# Reading a Binder's Grip on a Phosphopantetheine Attachment Site

The target, a phosphopantetheine attachment site domain from an unclassified Oribacterium: MEELIEILKDIDPDVDYETCDTLVEDGVLTSFEMVMLVTDINQRMGVSIAPEDILPENFSSAKKIYELIQKSRGE

The starting binder, an 80-residue minibinder: SARRDVDALRREFLRLLRGLHDDPDVTEADAEAVRRRLTAYIDRLRRRYPGDPDAQRTLKLIRHLMEFFLNDLAKRFPNQ

Co-folded model of the target and the binder:
Amino acid sequence: MEELIEILKDIDPDVDYETCDTLVEDGVLTSFEMVMLVTDINQRMGVSIAPEDILPENFSSAKKIYELIQKSRGE
Amino acid sequence: SARRDVDALRREFLRLLRGLHDDPDVTEADAEAVRRRLTAYIDRLRRRYPGDPDAQRTLKLIRHLMEFFLNDLAKRFPNQ
């Protein structure tokens, strides 16, 4: 979880990721930021998020993103 | 090594997409040139490391992310 928060802070350091659940709706994560995020998760955490899970609704909070990471670690 | 080559592709991939993202005058031709260049690069590494499942998985992810971004970017292009 701490490593995910570090990656998110590299994108936008001013967001409270413990409480925000509107990351996509607020424009914190646009399509390009989602690309950067998924790429950094892959490189830094060794996790490949499944393509079918790359949907705005799954990226609206750090908690939801972490759930995708945990789902993907079995691969 | 596959890891070294895939890391280089990741850097080039993000560099090219950032260039499209940040360009207020981006055109369909610009996007297609990037698609062609990245597809060729991805395909070279796929052929070079056919027995490396981690590399293959990463290359599939990069291709998907490329298409995800370019499809979203295409919304900025005029329709006929």
């Amino acid at each position: 979880m701490e490593e995910l928060i570090e990656i998110l802070k590299d994108i936008d350091p001013d967001v409270d990721y413990e409480t925000c659940d509107t990351l996509v709706e607020d424009g914190v994560l646009t399509s390009f930021e989602m690309v950067m995020l998924v790429t950094d998760i892959n490189q830094r955490m060794g996790v490949s998020i499944a393509p079918e899970d790359i949907l705005p609704e799954n990226f609206s909070s750090a908690k939801k993103i972490y759930e995708l990471i945990q789902k993907s670690r079995g691969e | 090594s596959a890891r070294r080559d895939v890391d280089a592709l990741r850097r080039e991939f993000l560099r090219l997409l950032r260039g499209l993202h940040d360009d207020p005058d981006v055109t369909e031709a610009d996007a297609e040139a990037v698609r062609r260049r990245l597809t060729a690069y991805i395909d070279r590494l796929r052929r070079r490391y056919p027995g490396d499942p981690d590399a293959q998985r990463t290359l599939k992810l990069i291709r998907h992310l490329m298409e995800f971004f370019l499809n979203d970017l295409a919304k900025r292009f005029p329709n006929q």

Proteins of this family carry a phosphopantetheine arm attached to a serine. On this one, the binder's site is a helix running from S31 to Q43, plus a nearby stretch from G46 to I54. F32, M34, V35, M36 and V38 give it a hydrophobic middle; T39, D40, N42, Q43 and S48 make one side more polar.

The binder met this surface with two helices. From helix 1, L14, L17 and R18 reached over, with R10 beside T39, N42 and Q43. From helix 3 came L61, H64, L65, F68 and F69, with D72 hydrogen-bonded to S31.

All the structures here are models, and every effect reported is read from how a structure prediction model scored the interface, not from an experiment. Whether any of these binders truly binds is unknown. Each variant was built on the running best, which at first was the starting binder.

## The hydrophobic middle and the F32 end

In the starting binder, L65 lay against the target's V35 and V38, while F68 covered S31 and M34. The first variant was L65V + F68L, which trimmed one side chain and replaced a ring with an aliphatic chain. Carrying L65V + F68L, the binder was predicted to bind far worse than the running best. V65 still touched both valines, but L68 left S31 and M34 for I54. Lost hydrophobic bulk is a likely reason, though the two swaps cannot be separated. The running best stayed as it was.

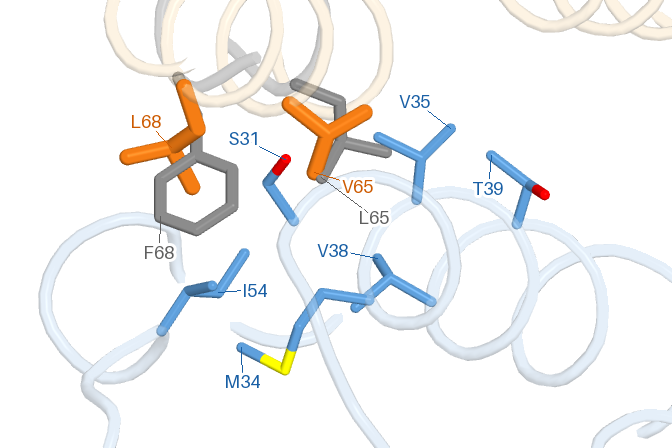
Close-up of L65V and F68L, with the old side chains in gray, the new ones in orange and the target's residues, including V35, V38 and M34, in blue. Each close-up shows one of several predicted models, with close polar atoms joined by dashes; only those that persist from model to model count as bonds in the text.

The next variant was L17R + R18Y + L65Y + F69I. L17, R18 and F69 had all rested on the target's F32, and L65 on V35 and V38. What these swaps produced, where the target is concerned, was much weaker predicted binding. The model could not place this variant with confidence, so there are no new contacts to interpret. One possible contributor is the charge of R17, set where a leucine had met an aromatic ring. None of the swaps was kept.

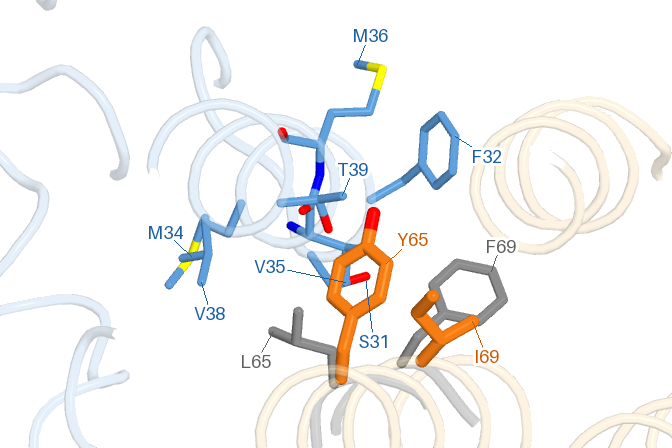
Close-up of L65Y and F69I, with the variant laid onto the earlier design's pose, near the target's F32, V35 and V38.

F13M + H21E + I62F came next. F13 had touched V35, H21 had touched F32, and I62 had no steady contact with the target. With F13M + H21E + I62F engineered in, the target was predicted to find the binder a tighter partner. M13 only grazed V35 and T39, E21 stayed on F32, and F62 now lay against T39. R10 gave up its hydrogen bond to N42 but formed a salt bridge with D40. That pairing of opposite charges may have helped, although no single swap can take the credit. All three were carried forward.

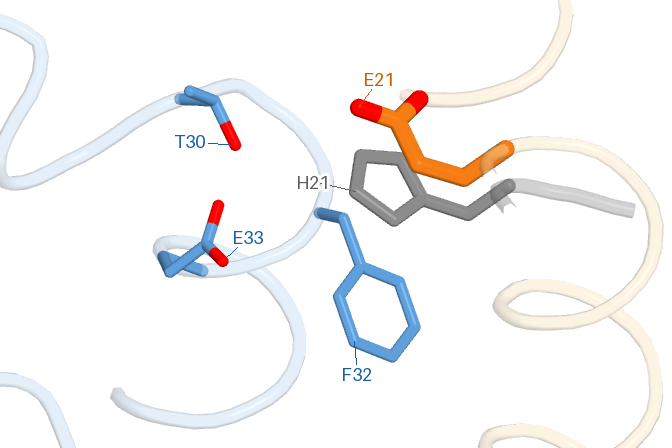
Close-up of H21E beside the target's T30, F32 and E33.

## Helix 3 at positions 62, 65 and 69

L65 now touched V35, V38 and I54, and R3 just brushed Q43. The variant was R3T + L65Y. Carrying it, the binder was predicted to bind far worse than the running best. T3 touched nothing steadily. Y65 kept its old neighbors and added T39 and P51, along with hydrogen bonds to N42 and the backbone of I49. Meanwhile T58 lost its own hydrogen bond to N42, and L14 lost V35. The added contacts do not explain the result; the larger, more polar side chain may have disturbed its neighbors. L65 and R3 stayed.

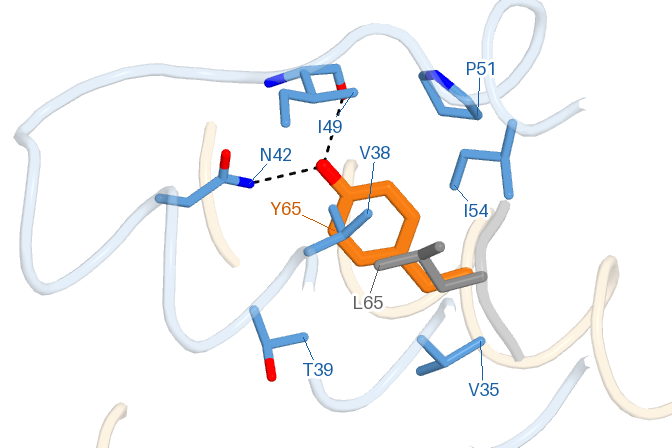
Close-up of L65Y among the target's V35, V38, N42, I49 and P51.

F62R + F69H changed two aromatic residues, F62 on T39 and F69 on S31 and F32. What F62R + F69H produced, where the target is concerned, was much weaker predicted binding. R62 merely skimmed T39. H69 stayed on F32 and hydrogen-bonded to S31, yet L14 lost V35 and L65 lost I54. Both new side chains are more polar than phenylalanine, which probably suited this hydrophobic surface poorly. The running best was unchanged.

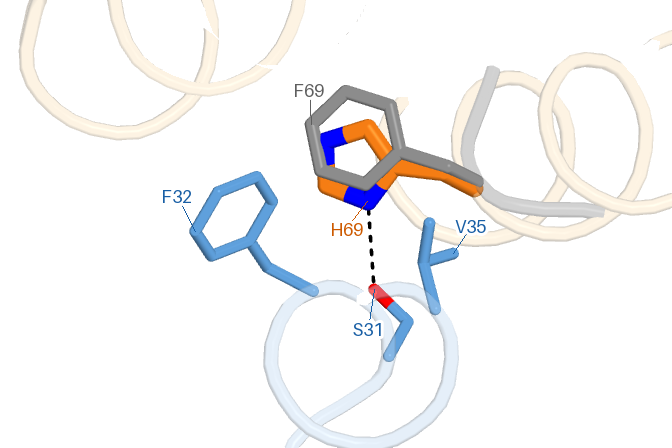
Close-up of F69H beside the target's S31, F32 and V35.

The same two positions changed again in F62D + F69M, with F62 still on T39 and F69 on S31 and F32. With these swaps built in, the target was predicted to find a much looser partner. D62 had no steady contact, and M69 kept F32 but not S31. T58's hydrogen bond to N42 disappeared as well. Aspartate's charge probably could not replace the hydrophobic surface of F62, but the part played by M69 remains open. Both phenylalanines stayed.

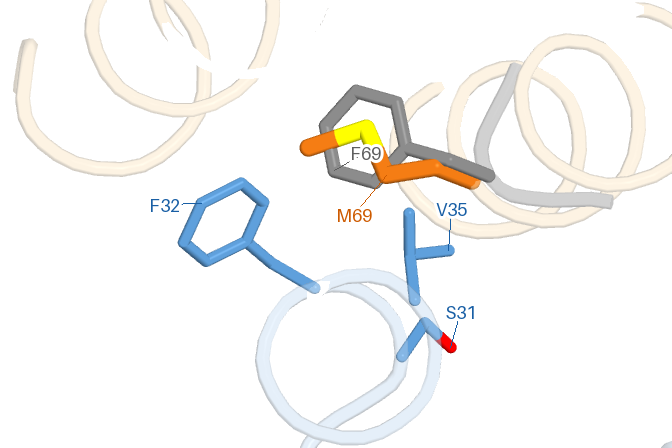
Close-up of F69M beside the target's S31, F32 and V35.

L17M + R57E + F62Y + L65F followed. L17 touched F32, R57 touched S48, F62 touched T39, and L65 touched V35, V38 and I54. Carrying these swaps, the binder was predicted to bind far worse than the running best. M17 added V35, Y62 held T39, and F65 spread onto T39 and P51, while E57 lost S48. L14 let go of both F32 and V35, which could reflect crowding by the larger F65. The variant was set aside.

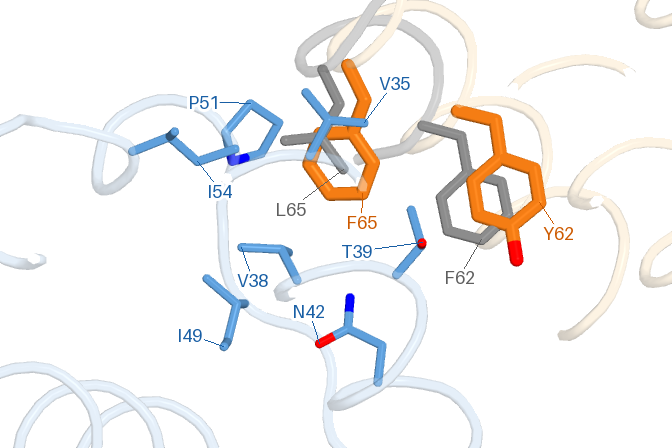
Close-up of L65F and F62Y near the target's V35, V38, T39, P51 and I54.

## The N42 and S48 side

L17Q + L61F paired a change on each helix. L17 rested on F32, and L61 on V38 and S48. What L17Q + L61F produced, where the target is concerned, was much weaker predicted binding. The model gave no trustworthy placement, so the contacts cannot be compared. Glutamine's polarity is a plausible drawback against F32, but F61 changed at the same time. Both leucines stayed.

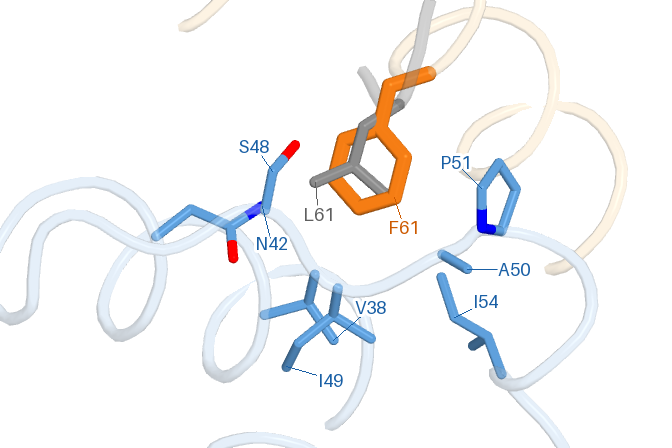
Close-up of L61F near the target's V38, N42, S48, P51 and I54.

T58 made a hydrogen bond to the target's N42, while F77, near the binder's far end, had no steady contact. The variant was T58S + F77R. With both swaps in place, the target was predicted to find the binder a tighter partner. S58 kept the bond to N42, as its hydroxyl allows, and R77 still touched nothing steadily. Elsewhere, D7's backbone hydrogen-bonded to Q43, R10 returned to Q43, and L61 reached N42, though R57 lost S48. The contacts do not show which swap mattered. Both were carried forward.

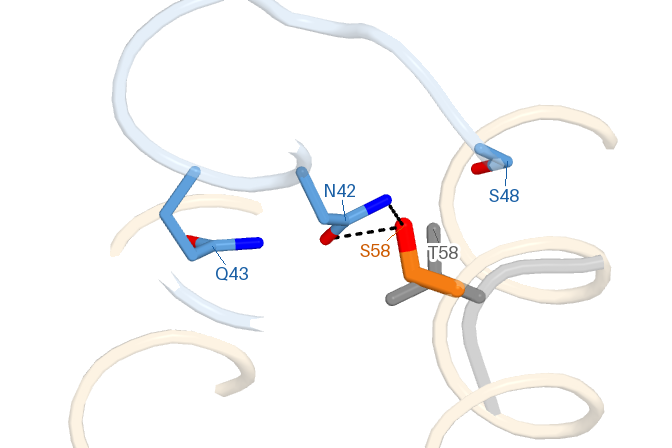
Close-up of T58S beside the target's N42, Q43 and S48.

## Helix 1 and its neighbors

V6A + E21I altered two light contacts: V6 brushed Q43, and E21 brushed F32. Carrying V6A + E21I, the binder was predicted to bind worse than the running best. A6 still brushed Q43, and I21 sat more firmly on F32. R10 even gained a hydrogen bond to the backbone of M36. On contacts alone this looks like an improvement, so they do not explain the result. V6 and E21 stayed.

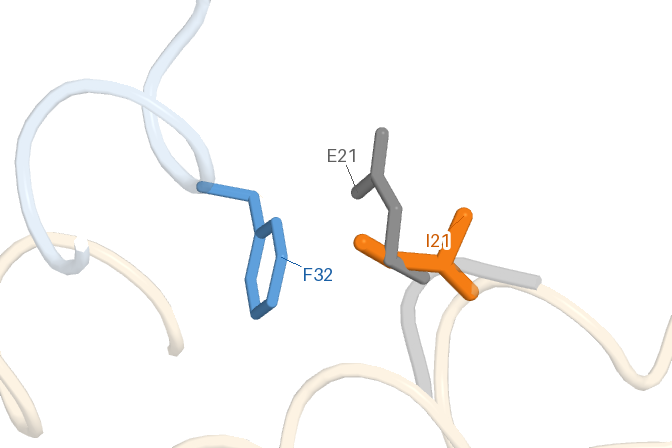
Close-up of E21I beside the target's F32.

L14F + R18Q + L61I + L65F changed much of the core at once. L14 covered F32, V35 and M36; R18 lay on F32; L61 met V38, N42 and S48; and L65 met V35, V38 and I54. What this set produced, where the target is concerned, was much weaker predicted binding. Again the model settled on no reliable placement. The larger rings at 14 and 65 may have fitted poorly, but that is only a guess with so much changed. The old residues all stayed.

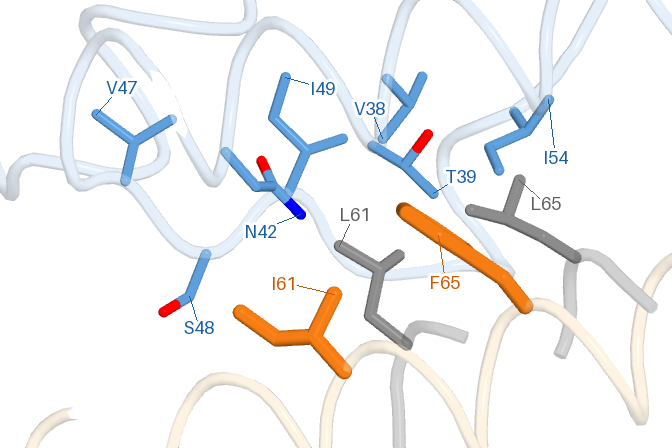
Close-up of L65F and L61I near the target's V38, T39, N42, S48 and I54.

L17I + F69L kept both positions hydrophobic. L17 had touched F32, and F69 had touched S31 and F32. Engineered with this pair, the binder was predicted to be a much looser partner for the target. I17 held F32, and L69 held S31 and F32 while adding V35. Around them, however, R10 lost Q43, L14 lost V35 and F68 lost M34. Losing F69's aromatic ring beside F32 may have contributed. Neither swap was kept.

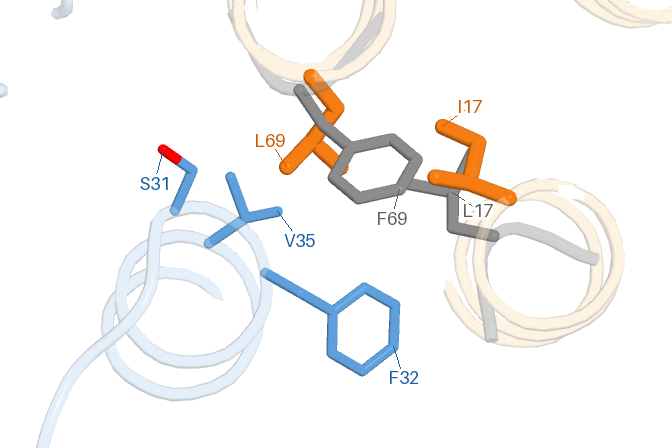
Close-up of F69L and L17I beside the target's S31, F32 and V35.

R11E + V26A + P50A + D54E involved four positions with no steady target contact. Carrying them, the binder was predicted to bind better than the running best. E54 now skimmed G46, while the other three still touched nothing. R3 hydrogen-bonded to N42 instead of the backbone of Q43, and R10 bonded to Q43 and the backbone of M36. D7's backbone bond to Q43 was lost. Since the changed residues hardly meet the target, their contacts do not explain the gain. All four were carried forward.

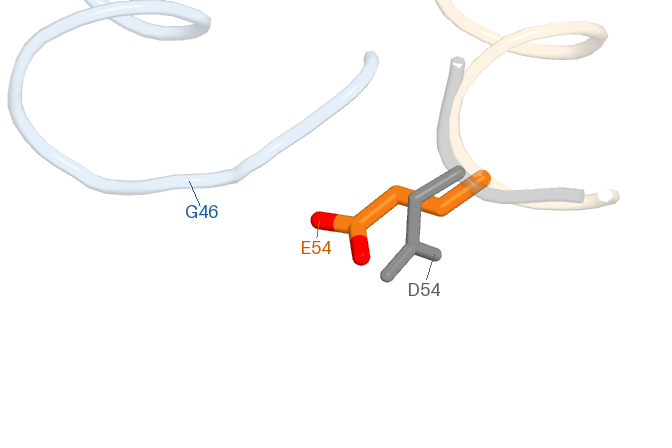
Close-up of D54E beside the target's G46.

## The polar side at T39, D40 and Q43

In R3K + L65N, R3 had been hydrogen-bonded to N42, and L65 had rested on V35 and V38. What R3K + L65N produced, where the target is concerned, was much weaker predicted binding. K3 bonded to the backbone of Q43 instead. N65 still touched both valines and added T39, but R10 lost its hydrogen bond to Q43. Asparagine's polar side chain is probably a poor match for the two valines. R3 and L65 stayed.

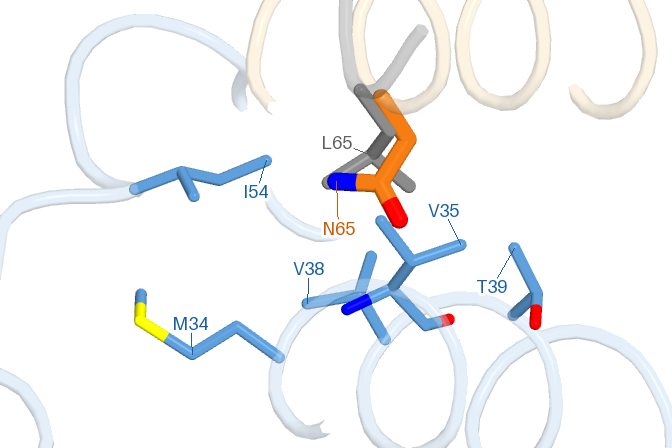
Close-up of L65N near the target's V35, V38, T39 and I54.

R10 had become a hub, with a salt bridge to D40 and hydrogen bonds to T39, Q43 and the backbone of M36. It changed in R10E + L14V + R18E + R57V, along with L14 on F32, V35 and M36, R18 on F32, and R57, which only brushed S48. With these swaps, the target was predicted to find a much looser partner. E10 kept only T39, and V14 lost V35 and M36. E18 stayed on F32, and V57 still brushed S48. A negative charge at 10 cannot form a salt bridge with D40, a likely part of the loss. The running best stood.

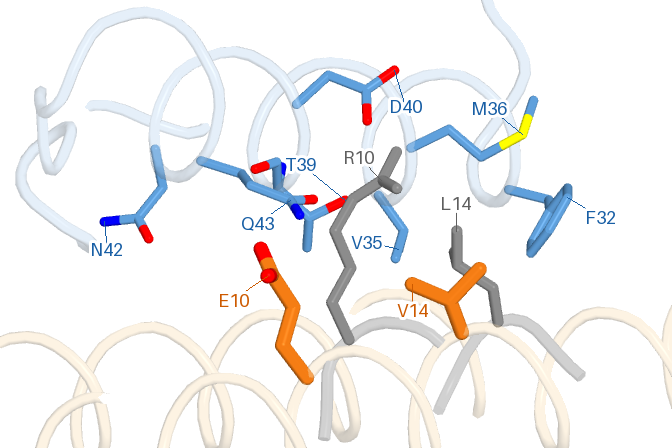
Close-up of R10E and L14V near the target's F32, V35, M36, D40 and Q43.

L14F + H64Y changed L14, still on F32, V35 and M36, and H64, which touched P51 and I54 and hydrogen-bonded to the backbone of P51. Carrying L14F + H64Y, the binder was predicted to bind worse than the running best. F14 lost F32, and Y64 kept its two neighbors without the hydrogen bond. R10 also lost its bond to the backbone of M36. Reduced hydrophobic cover on F32 may have mattered. L14 and H64 stayed.

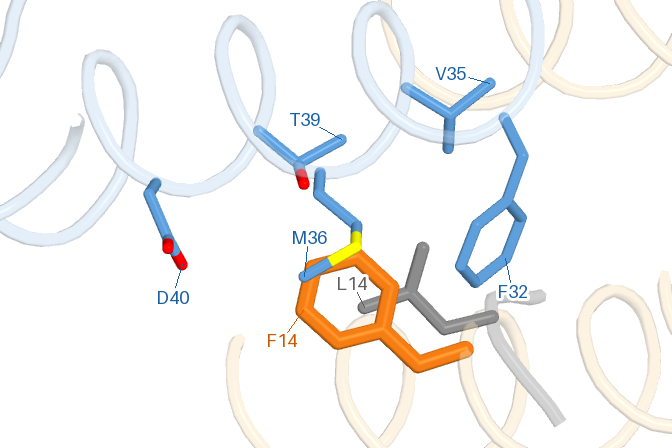
Close-up of L14F near the target's F32, V35, M36, T39 and D40.

R10L + L17Y + S58N + H64L replaced the R10 hub, L17 on F32, S58 with its hydrogen bond to N42, and H64 at P51 and I54. What the combination produced, where the target is concerned, was much weaker predicted binding. With no dependable placement from the model, no new contacts can be read. Leucine at 10 has no charge to pair with D40, a plausible part of the problem. All four residues stayed.

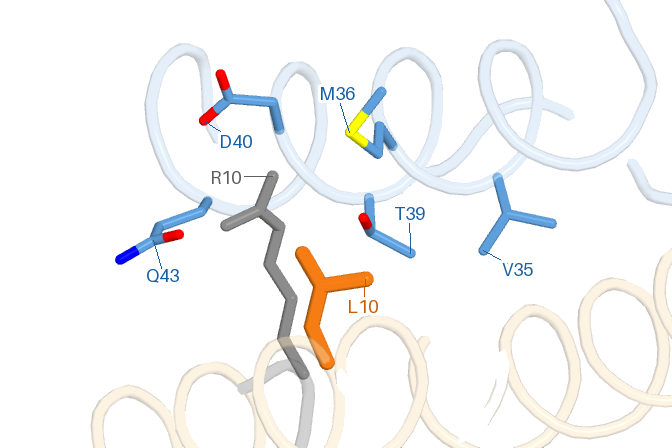
Close-up of R10L, with the variant laid onto the earlier design's pose, near the target's M36, T39, D40 and Q43.

## The P51 and N42 edge

S58T + H64F + K75Q changed S58 at N42, H64 at P51 and I54, and K75, which had no steady contact. Engineered this way, the binder was predicted to be an essentially unchanged partner for the target. T58 hydrogen-bonded to both N42 and S48. F64 stayed on P51 and I54 but lost the hydrogen bond, and Q75 remained out of contact. The hydrophobic ring at 64 may have made up for the lost bond. The swaps were not carried forward.

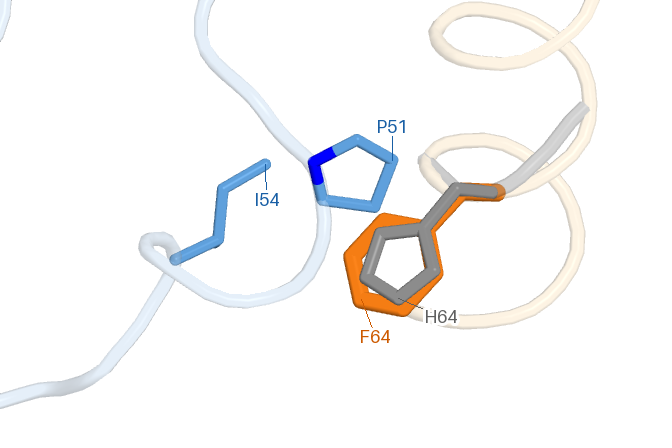
Close-up of H64F beside the target's P51 and I54.

Last came S58K + L65F, replacing S58 on N42 and L65 on V35 and V38. Carrying S58K + L65F, the binder was predicted to bind far worse than the running best. K58 had no steady contact. F65 kept V38 and gained T39, P51 and I54, but lost V35. R3 lost its hydrogen bond to N42 too. Lysine lacks the hydroxyl that serine and threonine share, which may explain the lost bond at 58. Neither swap was kept.

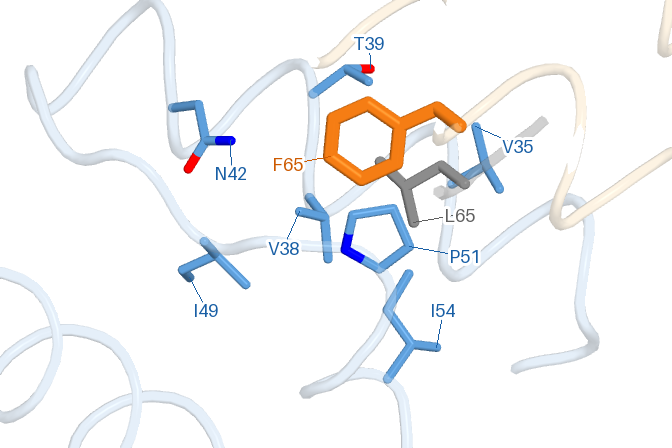
Close-up of L65F near the target's V35, V38, T39, P51 and I54.

The overall best was therefore the binder carrying F13M + H21E + I62F + T58S + F77R + R11E + V26A + P50A + D54E, predicted to bind far better than the starting design.

The final binder: SARRDVDALREEMLRLLRGLEDDPDATEADAEAVRRRLTAYIDRLRRRYAGDPEAQRSLKLFRHLMEFFLNDLAKRRPNQ

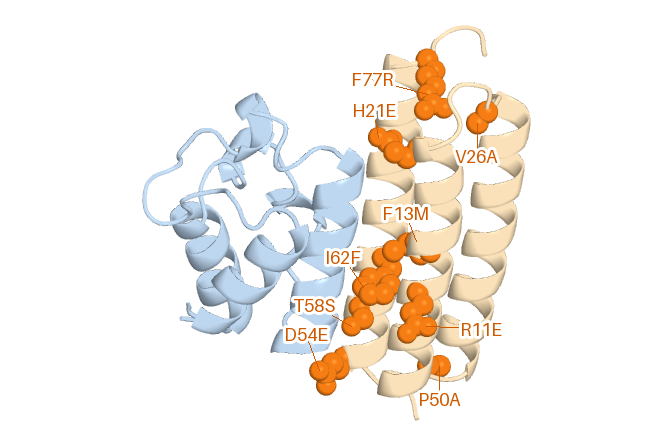
The whole final complex, with the target in pale blue, the binder in pale orange and the side chains that differ from the start shown as orange spheres.

## What this target wants from a binder

Every variant combined several swaps, so these lessons describe positions and not proven single causes.

The predictions favor a hydrophobic center of leucines at 14, 17, 61 and 65, facing F32, V35, M36 and V38. Every variant that altered one of them scored lower. At 65, valine, asparagine, tyrosine and phenylalanine all appeared in much weaker variants, even when the larger residues touched more of the target. More contact is not automatically better contact.

Phenylalanine is favored at 69, against S31 and F32, and at 62, beside T39. Aliphatic, polar and charged substitutes at these two positions came only in weaker variants, as did tyrosine at 62. F68 is worth keeping too, on thinner evidence.

On the polar side, arginine at 10 is favored because it can pair with D40 and hydrogen-bond nearby. Avoid a negative charge there, and be wary of a neutral leucine. At 58, a small hydroxyl side chain suits N42: serine and threonine both kept that bond, while asparagine and lysine came in much weaker variants. Position 64, beside P51, seems to tolerate histidine or phenylalanine.

Finally, some predicted gains came with swaps that hardly touched the target. Positions away from the interface are worth exploring, even when the contacts cannot say why they help.